# Side-chain recognition on a DUF4279 protein

The DUF4279 domain-containing protein from Bacillales offers a site of strands and loops where aromatic rings lie among acidic, basic and amide groups. A binder has to cover the rings while compensating the polar groups for the water they lose.

Target sequence: MEKTNLYSYIVFEGNDDFPLEAVTNRLQVQPTETWKVGERVAPNHPINKKVRFYTAWKYQIEKETMDSDDVLCPLLEVFRDKTHIINELKKELNVNVRLQLVIFIYDGHTPGLFIHPEFAQFAAAINTGLDIDMYAYSYSEPEEF

Starting design, a helical minibinder of 65 residues: MSDRLESTAEYLKKKGLEHLVPVLEYMAKNGFEEEYIYQFFDFIIHNKKYVTDADIERLKKVVYN

Backbone model:
């Protein structure tokens, strides 16, 4: 049975092949996921030849939780002191940097959502907003007995 | 289609990208994972400054082949 879960991320993205390792080295943060334009999405698939159409450096936090703090606060903790580096990288690499929160609501279990002033200050300092996507799914079918 | 993909399709329409809705529908019908479909259109929607019409046509060819 699916349960309400959230994820947050920061992503550096662009349609060219920018140096992902430079982002890691400058930030001193390991990404949770990266891809390069032209890479196979499913490299072991004999028929599926789909490729990545852009380059991305992503740091994502995902949790089964009823509280947005559990994914937004840890994200802020990692990046709060790096705004100058982030802004330099945006210019140097000609990339966009975005902040995202995705909320999956199951069985009406709706999480709390609060944007702390410190998070808002961080987003403003890197000249981006927090994009929030919420998906409320139909109630699950009762288990059979 | 899932509620997430339906929401994505509506957002495409709002952003003047309704011509891409058939591409989204094709991907959903042809075994693309939902998260990758979301990422595909999320990037296009939020990076119009960097994504040209030629880039979009190139991306469509990748999807259909």
């Amino acid at each position: 049975m699916e349960k309400t879960n959230l994820y947050s991320y920061i992503v550096f993205e662009g349609n060219d092949d920018f140096p992902l390792e430079a982002v890691t080295n400058r930030l001193q943060v390991q990404p949770t996921e990266t891809w390069k334009v032209g890479e196979r999405v499913a490299p072991n698939h004999p028929i599926n030849k789909k490729v990545r159409f852009y380059t991305a450096w992503k740091y994502q936090i995902e949790k089964e939780t009823m509280d947005s703090d559990d994914v937004l606060c840890p994200l802020l903790e990692v990046f709060r002191d790096k705004t100058h580096i982030i802004n330099e990288l945006k210019k140097e690499l000609n990339v966009n940097v975005r902040l995202q929160l995705v909320i999956f609501i199951y069985d009406g279990h709706t999480p709390g959502l609060f944007i702390h002033p410190e998070f808002a200050q961080f987003a403003a300092a890197i000249n981006t907003g927090l994009d929030i996507d919420m998906y409320a799914y139909s109630y699950s079918e009762p288990e059979e007995f | 289609m899932s509620d997430r993909l339906e929401s994505t399709a509506e957002y495409l329409k709002k952003k003047g990208l309704e011509h891409l809705v058939p591409v989204l529908e094709y991907m959903a019908k042809n075994g693309f994972e939902e998260e990758y479909i979301y990422q595909f259109f999320d990037f296009i929607i939020h990076n119009k400054k960097y994504v040209t019409d030629a880039d979009i046509e190139r991306l469509k060819k990748v999807v259909y082949n």

All structures and binding changes here come from computational prediction, not measurement. Each round mutates the incumbent, the best design so far, and is judged against it.

## Round 1: Y50R

Binder Y50, on helix 3, rests against target N96 and hydrogen-bonds through its backbone to N15. Arginine is predicted to strengthen binding and is kept. It reaches the backbone of target N94 and lies against V95, suggesting that a long hydrogen-bond donor suits this loop.

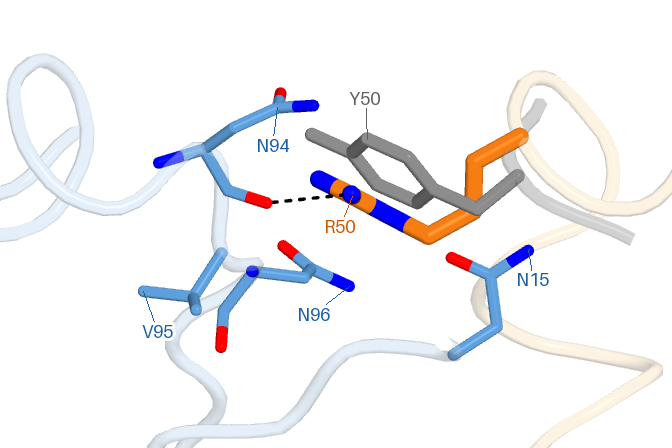
Y50R beside target N15, N94, V95 and N96, with the old side chain gray, the new one orange and target residues blue. Dashes in these pictures mark polar contacts in a single prediction; the discussion ignores those that don't recur across predictions.

## Round 2: D42T

On helix 3, binder D42 forms a salt bridge with target R98 but sits near the acidic D131 and D133. The mutation is predicted to strengthen binding and carries forward. Threonine only grazes target R98 and Q100, while binder Y38 gains packing against target V102 and D133. Relief from repulsion probably outweighs the lost bridge.

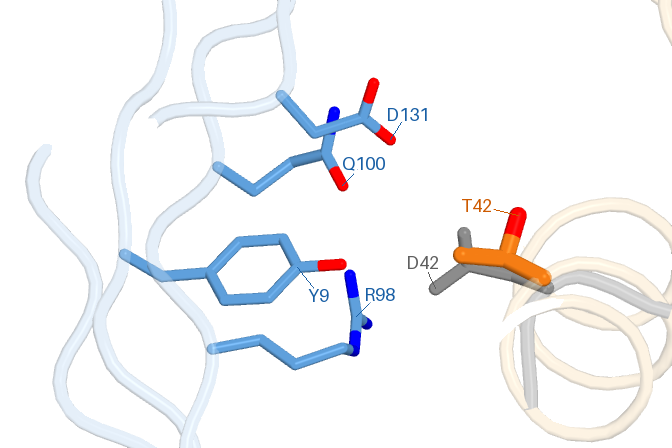
D42T with target Y9, R98, Q100 and D131.

## Round 3: R4V + T8I

On helix 1, binder R4 hydrogen-bonds to target Y7 and lies against F104 and Y135, the last of which binder T8 brushes. Together the mutations are predicted to weaken binding, so the incumbent stands. V4 retains only target Y135, and I8 finds no lasting partner. Lost arginine contacts may be responsible, but neither mutation is isolated.

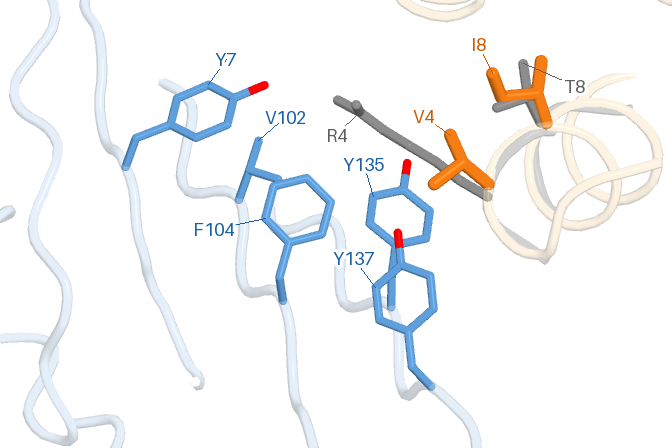
R4V + T8I with target Y7, F104 and Y135.

## Round 4: N47Y

Binder N47, on helix 3, hydrogen-bonds to target E13 and N96. Tyrosine is predicted to weaken binding greatly and is dropped. The variant cannot be placed reliably on the target; plausibly, the ring is too large for the amide's polar niche.

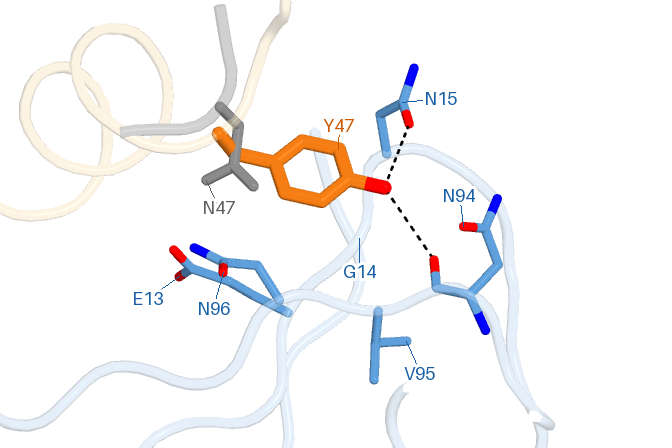
N47Y with target E13, N15 and N96.

## Round 5: Y38D + N47E

Binder Y38, on helix 3, hydrogen-bonds to target Q100 and D133 and touches V102, while binder N47 links target E13 and N96. This pair is predicted to weaken binding sharply and is discarded. No dependable binding geometry emerges. Either new carboxylate could be repelled by a nearby target acid.

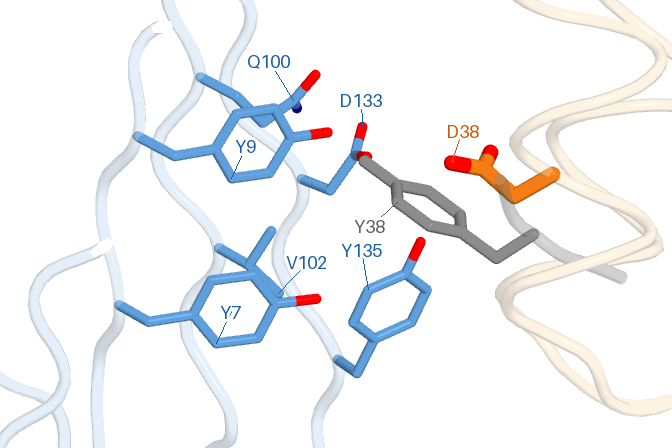
Y38D with target Q100, V102 and D133.

## Round 6: R4F

Binder R4 spans target Y7, F104 and Y135. Phenylalanine is predicted to weaken binding, and arginine stays. The ring meets only Y135, and binder E35 also loses its hydrogen bond to target Y7. Aromatic bulk apparently cannot replace arginine's reach and polar tip.

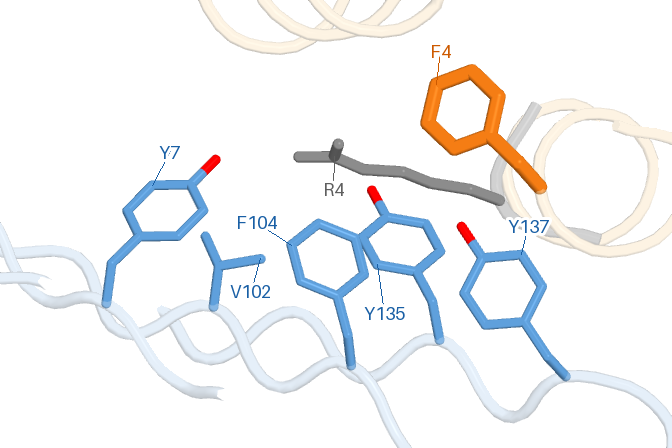
R4F with target Y7, F104 and Y135.

## Round 7: F43L

From helix 3, binder F43 lies across target E13, G14, N15 and Y54. Leucine is predicted to weaken binding severely and is rejected. Its contacts are uncertain because the complex is not confidently modelled. A branched side chain may cover the surface around glycine less well than a flat ring.

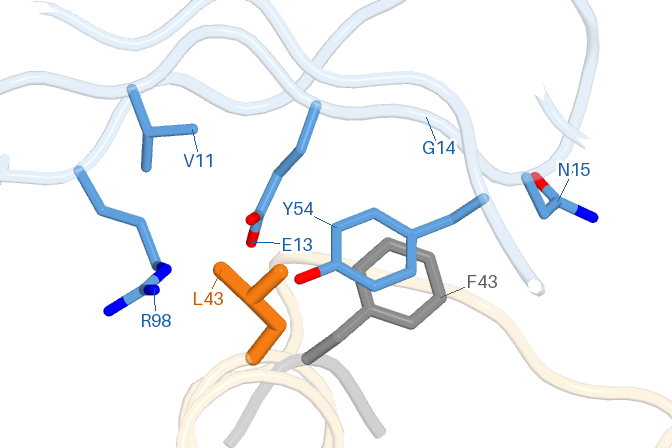
F43L, laid onto the earlier design's pose, with target E13, G14, N15 and Y54.

## Round 8: R4K + R50M

Binder R4 engages target Y7, F104 and Y135; binder R50 engages target N15, V95 and the N94 backbone. Replacing both is predicted to weaken binding greatly, so both arginines remain. K4 keeps the bond to target Y7 but loses F104. M50 settles against target G14, N15 and V95 without bonding to N94. Either loss could matter.

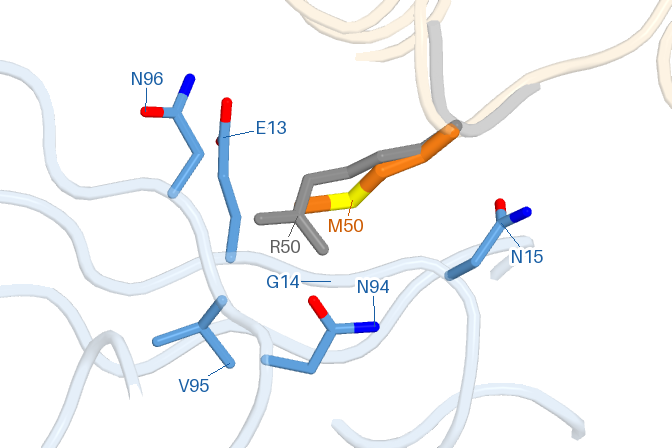
R50M with target G14, N15, N94 and V95.

## Round 9: H46E

Binder H46, on helix 3, leans on target R98, hydrogen-bonds to D131 and makes a backbone hydrogen bond with N96. Glutamate is predicted to weaken binding and is set aside. It preserves the R98 and N96 contacts but puts a negative charge beside D131, probably trading attraction for repulsion.

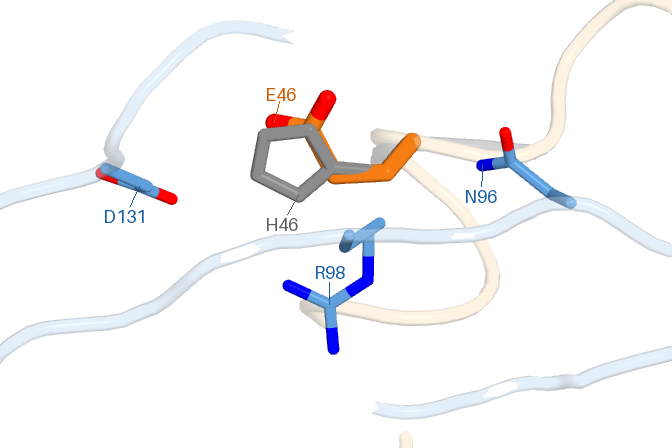
H46E with target N96, R98 and D131.

## Round 10: F43V

The ring of binder F43 covers target E13, G14, N15 and Y54. Valine is predicted to weaken binding sharply, leaving the incumbent in place. As with leucine, no trustworthy arrangement results, which suggests that hydrophobicity alone is insufficient here.

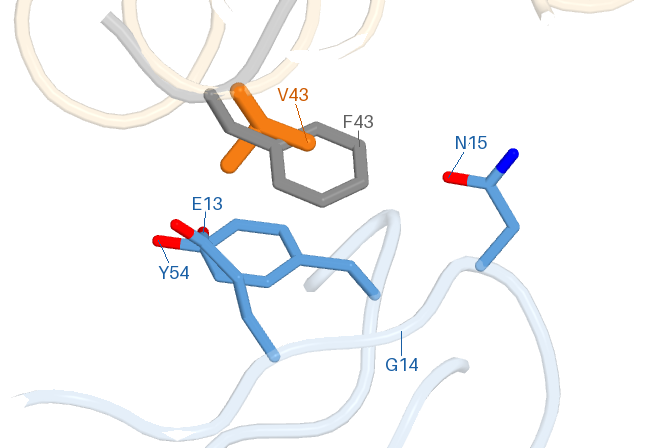
F43V with target E13, G14, N15 and Y54.

## Round 11: R4S

Binder R4 bonds to target Y7 and stretches over F104 and Y135. Serine is predicted to weaken binding greatly and is not retained. It touches only Y135, as valine and phenylalanine do, so the contacts do not explain the larger penalty. Its scant nonpolar surface may contribute.

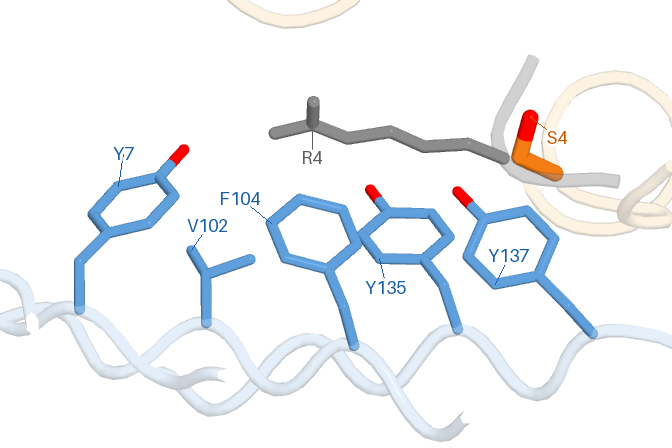
R4S with target Y7, F104 and Y135.

## Round 12: Y36F

Binder Y36, on helix 3, rests on target V41. Removing its hydroxyl is predicted to leave binding essentially unchanged, and the incumbent keeps tyrosine. F36 contacts target V41, R52 and F53, so the ring seems to do most of the work.

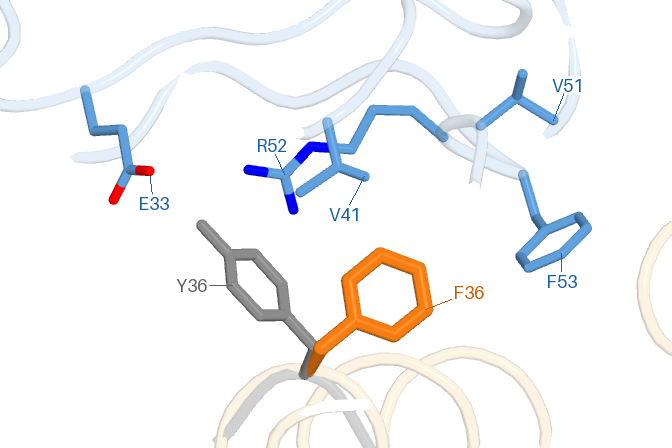
Y36F with target V41, R52 and F53.

## Round 13: F43Y

Binder F43 sits against target E13, G14, N15 and Y54. Adding a hydroxyl is predicted to strengthen binding, giving a new incumbent. Y43 still covers E13, G14 and Y54, while binder R50 gains contact with target G14 and a hydrogen bond to N94. The hydroxyl has no evident partner, so the benefit may be indirect.

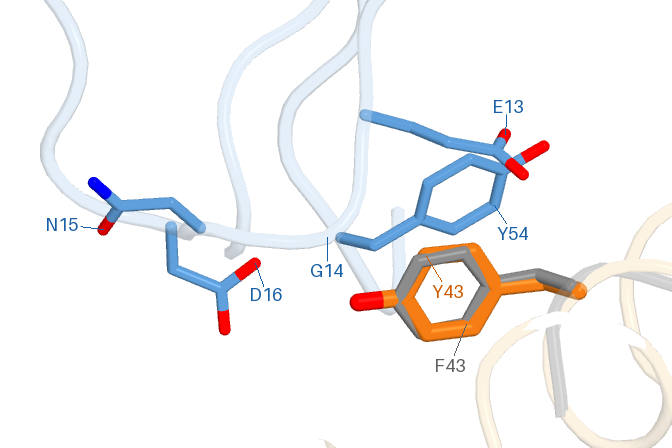
F43Y with target E13, G14, N15 and Y54.

## Round 14: F40I

Binder F40, on helix 3, meets target F53. Isoleucine is predicted to strengthen binding and is adopted. It touches the same ring, while binder Y43 gains hydrogen bonds to target N15 and binder Q39 bonds to target R52, although binder Y38 loses its bond to target Q100. The smaller side chain may let the helix seat differently.

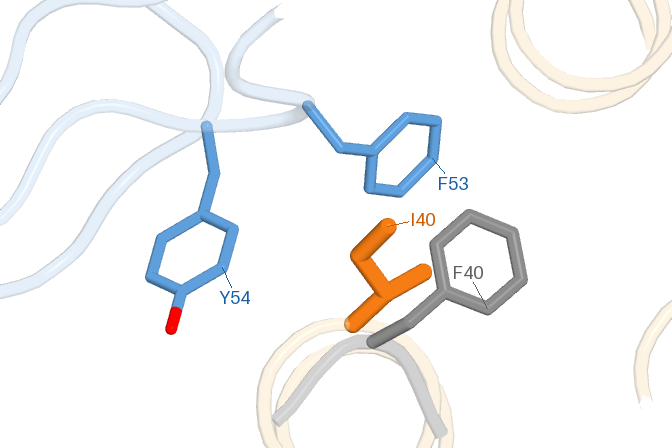
F40I with target F53 and Y54.

## Round 15: Y11K + Y43F

Binder Y11, on helix 1, skims target D133. Binder Y43 hydrogen-bonds to target N15 and covers E13, G14, F53 and Y54. The combination is predicted to strengthen binding, and both mutations carry forward. K11 forms a salt bridge with target D133, while F43 keeps the packing and touches target N15 without hydrogen bonding. The new charge pair plausibly drives the gain, but Y11K is not tested alone.

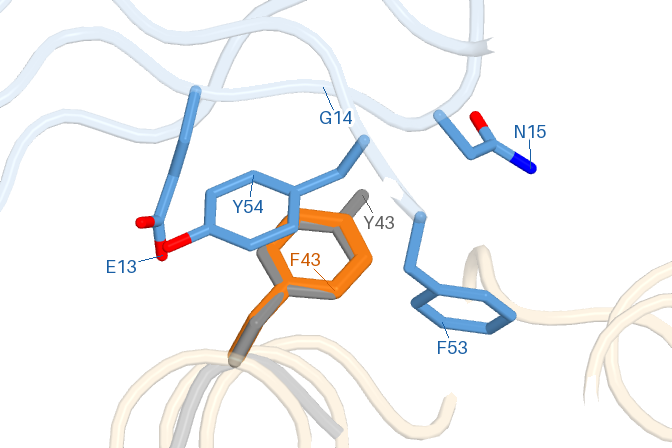
Y43F with target E13, G14, N15, F53 and Y54.

## Round 16: N47T

The amide of binder N47 bridges target E13 and N96. Threonine is predicted to weaken binding severely, so asparagine stays. T47 merely rests against N96, and binder H46 loses its backbone bond to that residue. Threonine probably lacks the reach to sustain this network.

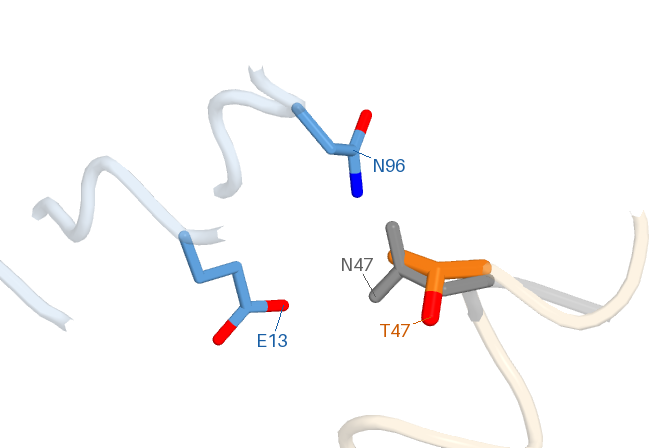
N47T with target E13 and N96.

## Round 17: R4V + I56L

Binder R4 contacts target Y7, F104 and Y135, while binder I56, on helix 4, grazes target F53. Predicted binding is about the same, and the incumbent holds. V4 keeps only target Y135, and L56 makes no persistent contact. The contacts do not explain the contrast with round 3, where both the background and the accompanying mutation differ.

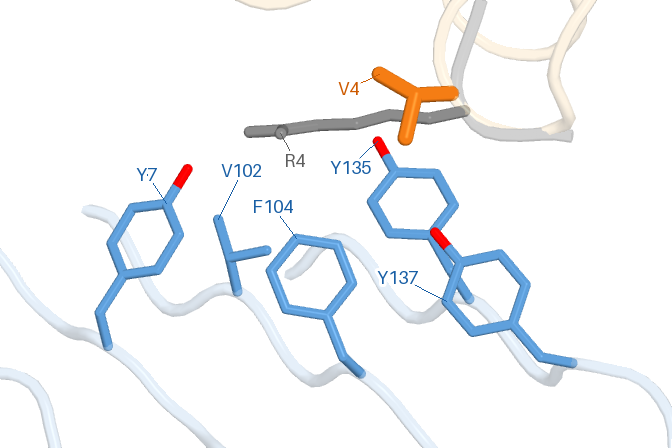
R4V with target Y7, F104 and Y135.

## The resulting design: Y11K + F40I + D42T + Y50R

The best design is the incumbent from round 15. Together, its mutations are predicted to strengthen binding greatly over the start, and its interface is modelled with confidence.

Final sequence: MSDRLESTAEKLKKKGLEHLVPVLEYMAKNGFEEEYIYQIFTFIIHNKKRVTDADIERLKKVVYN

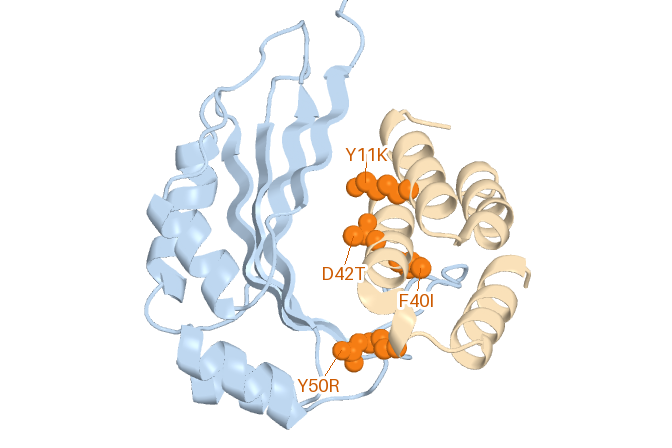
The final complex, with the target pale blue, the binder pale orange and side chains that differ from the start as orange spheres.

## What this target wants from a binder

The predictions favor an interface carried by binder helix 3, with an aromatic ring at position 43 over target G14 and asparagine at 47 between target E13 and N96. They also favor arginine at 50 for the target's N94 backbone, histidine over glutamate at 46, threonine over aspartate at 42, and isoleucine over phenylalanine at 40. Position 36 accepts tyrosine or phenylalanine. Binder Y38 bonds to target D133, though its separate contribution is untested.

On helix 1, the favored design sets lysine at 11 opposite target D133 and arginine at 4 across target Y7, F104 and Y135, although valine at 4 is tolerated in one combination. The predictions argue against acids facing target D131 and D133, leucine or valine at binder position 43, serine at 4, and giving up the amide at 47.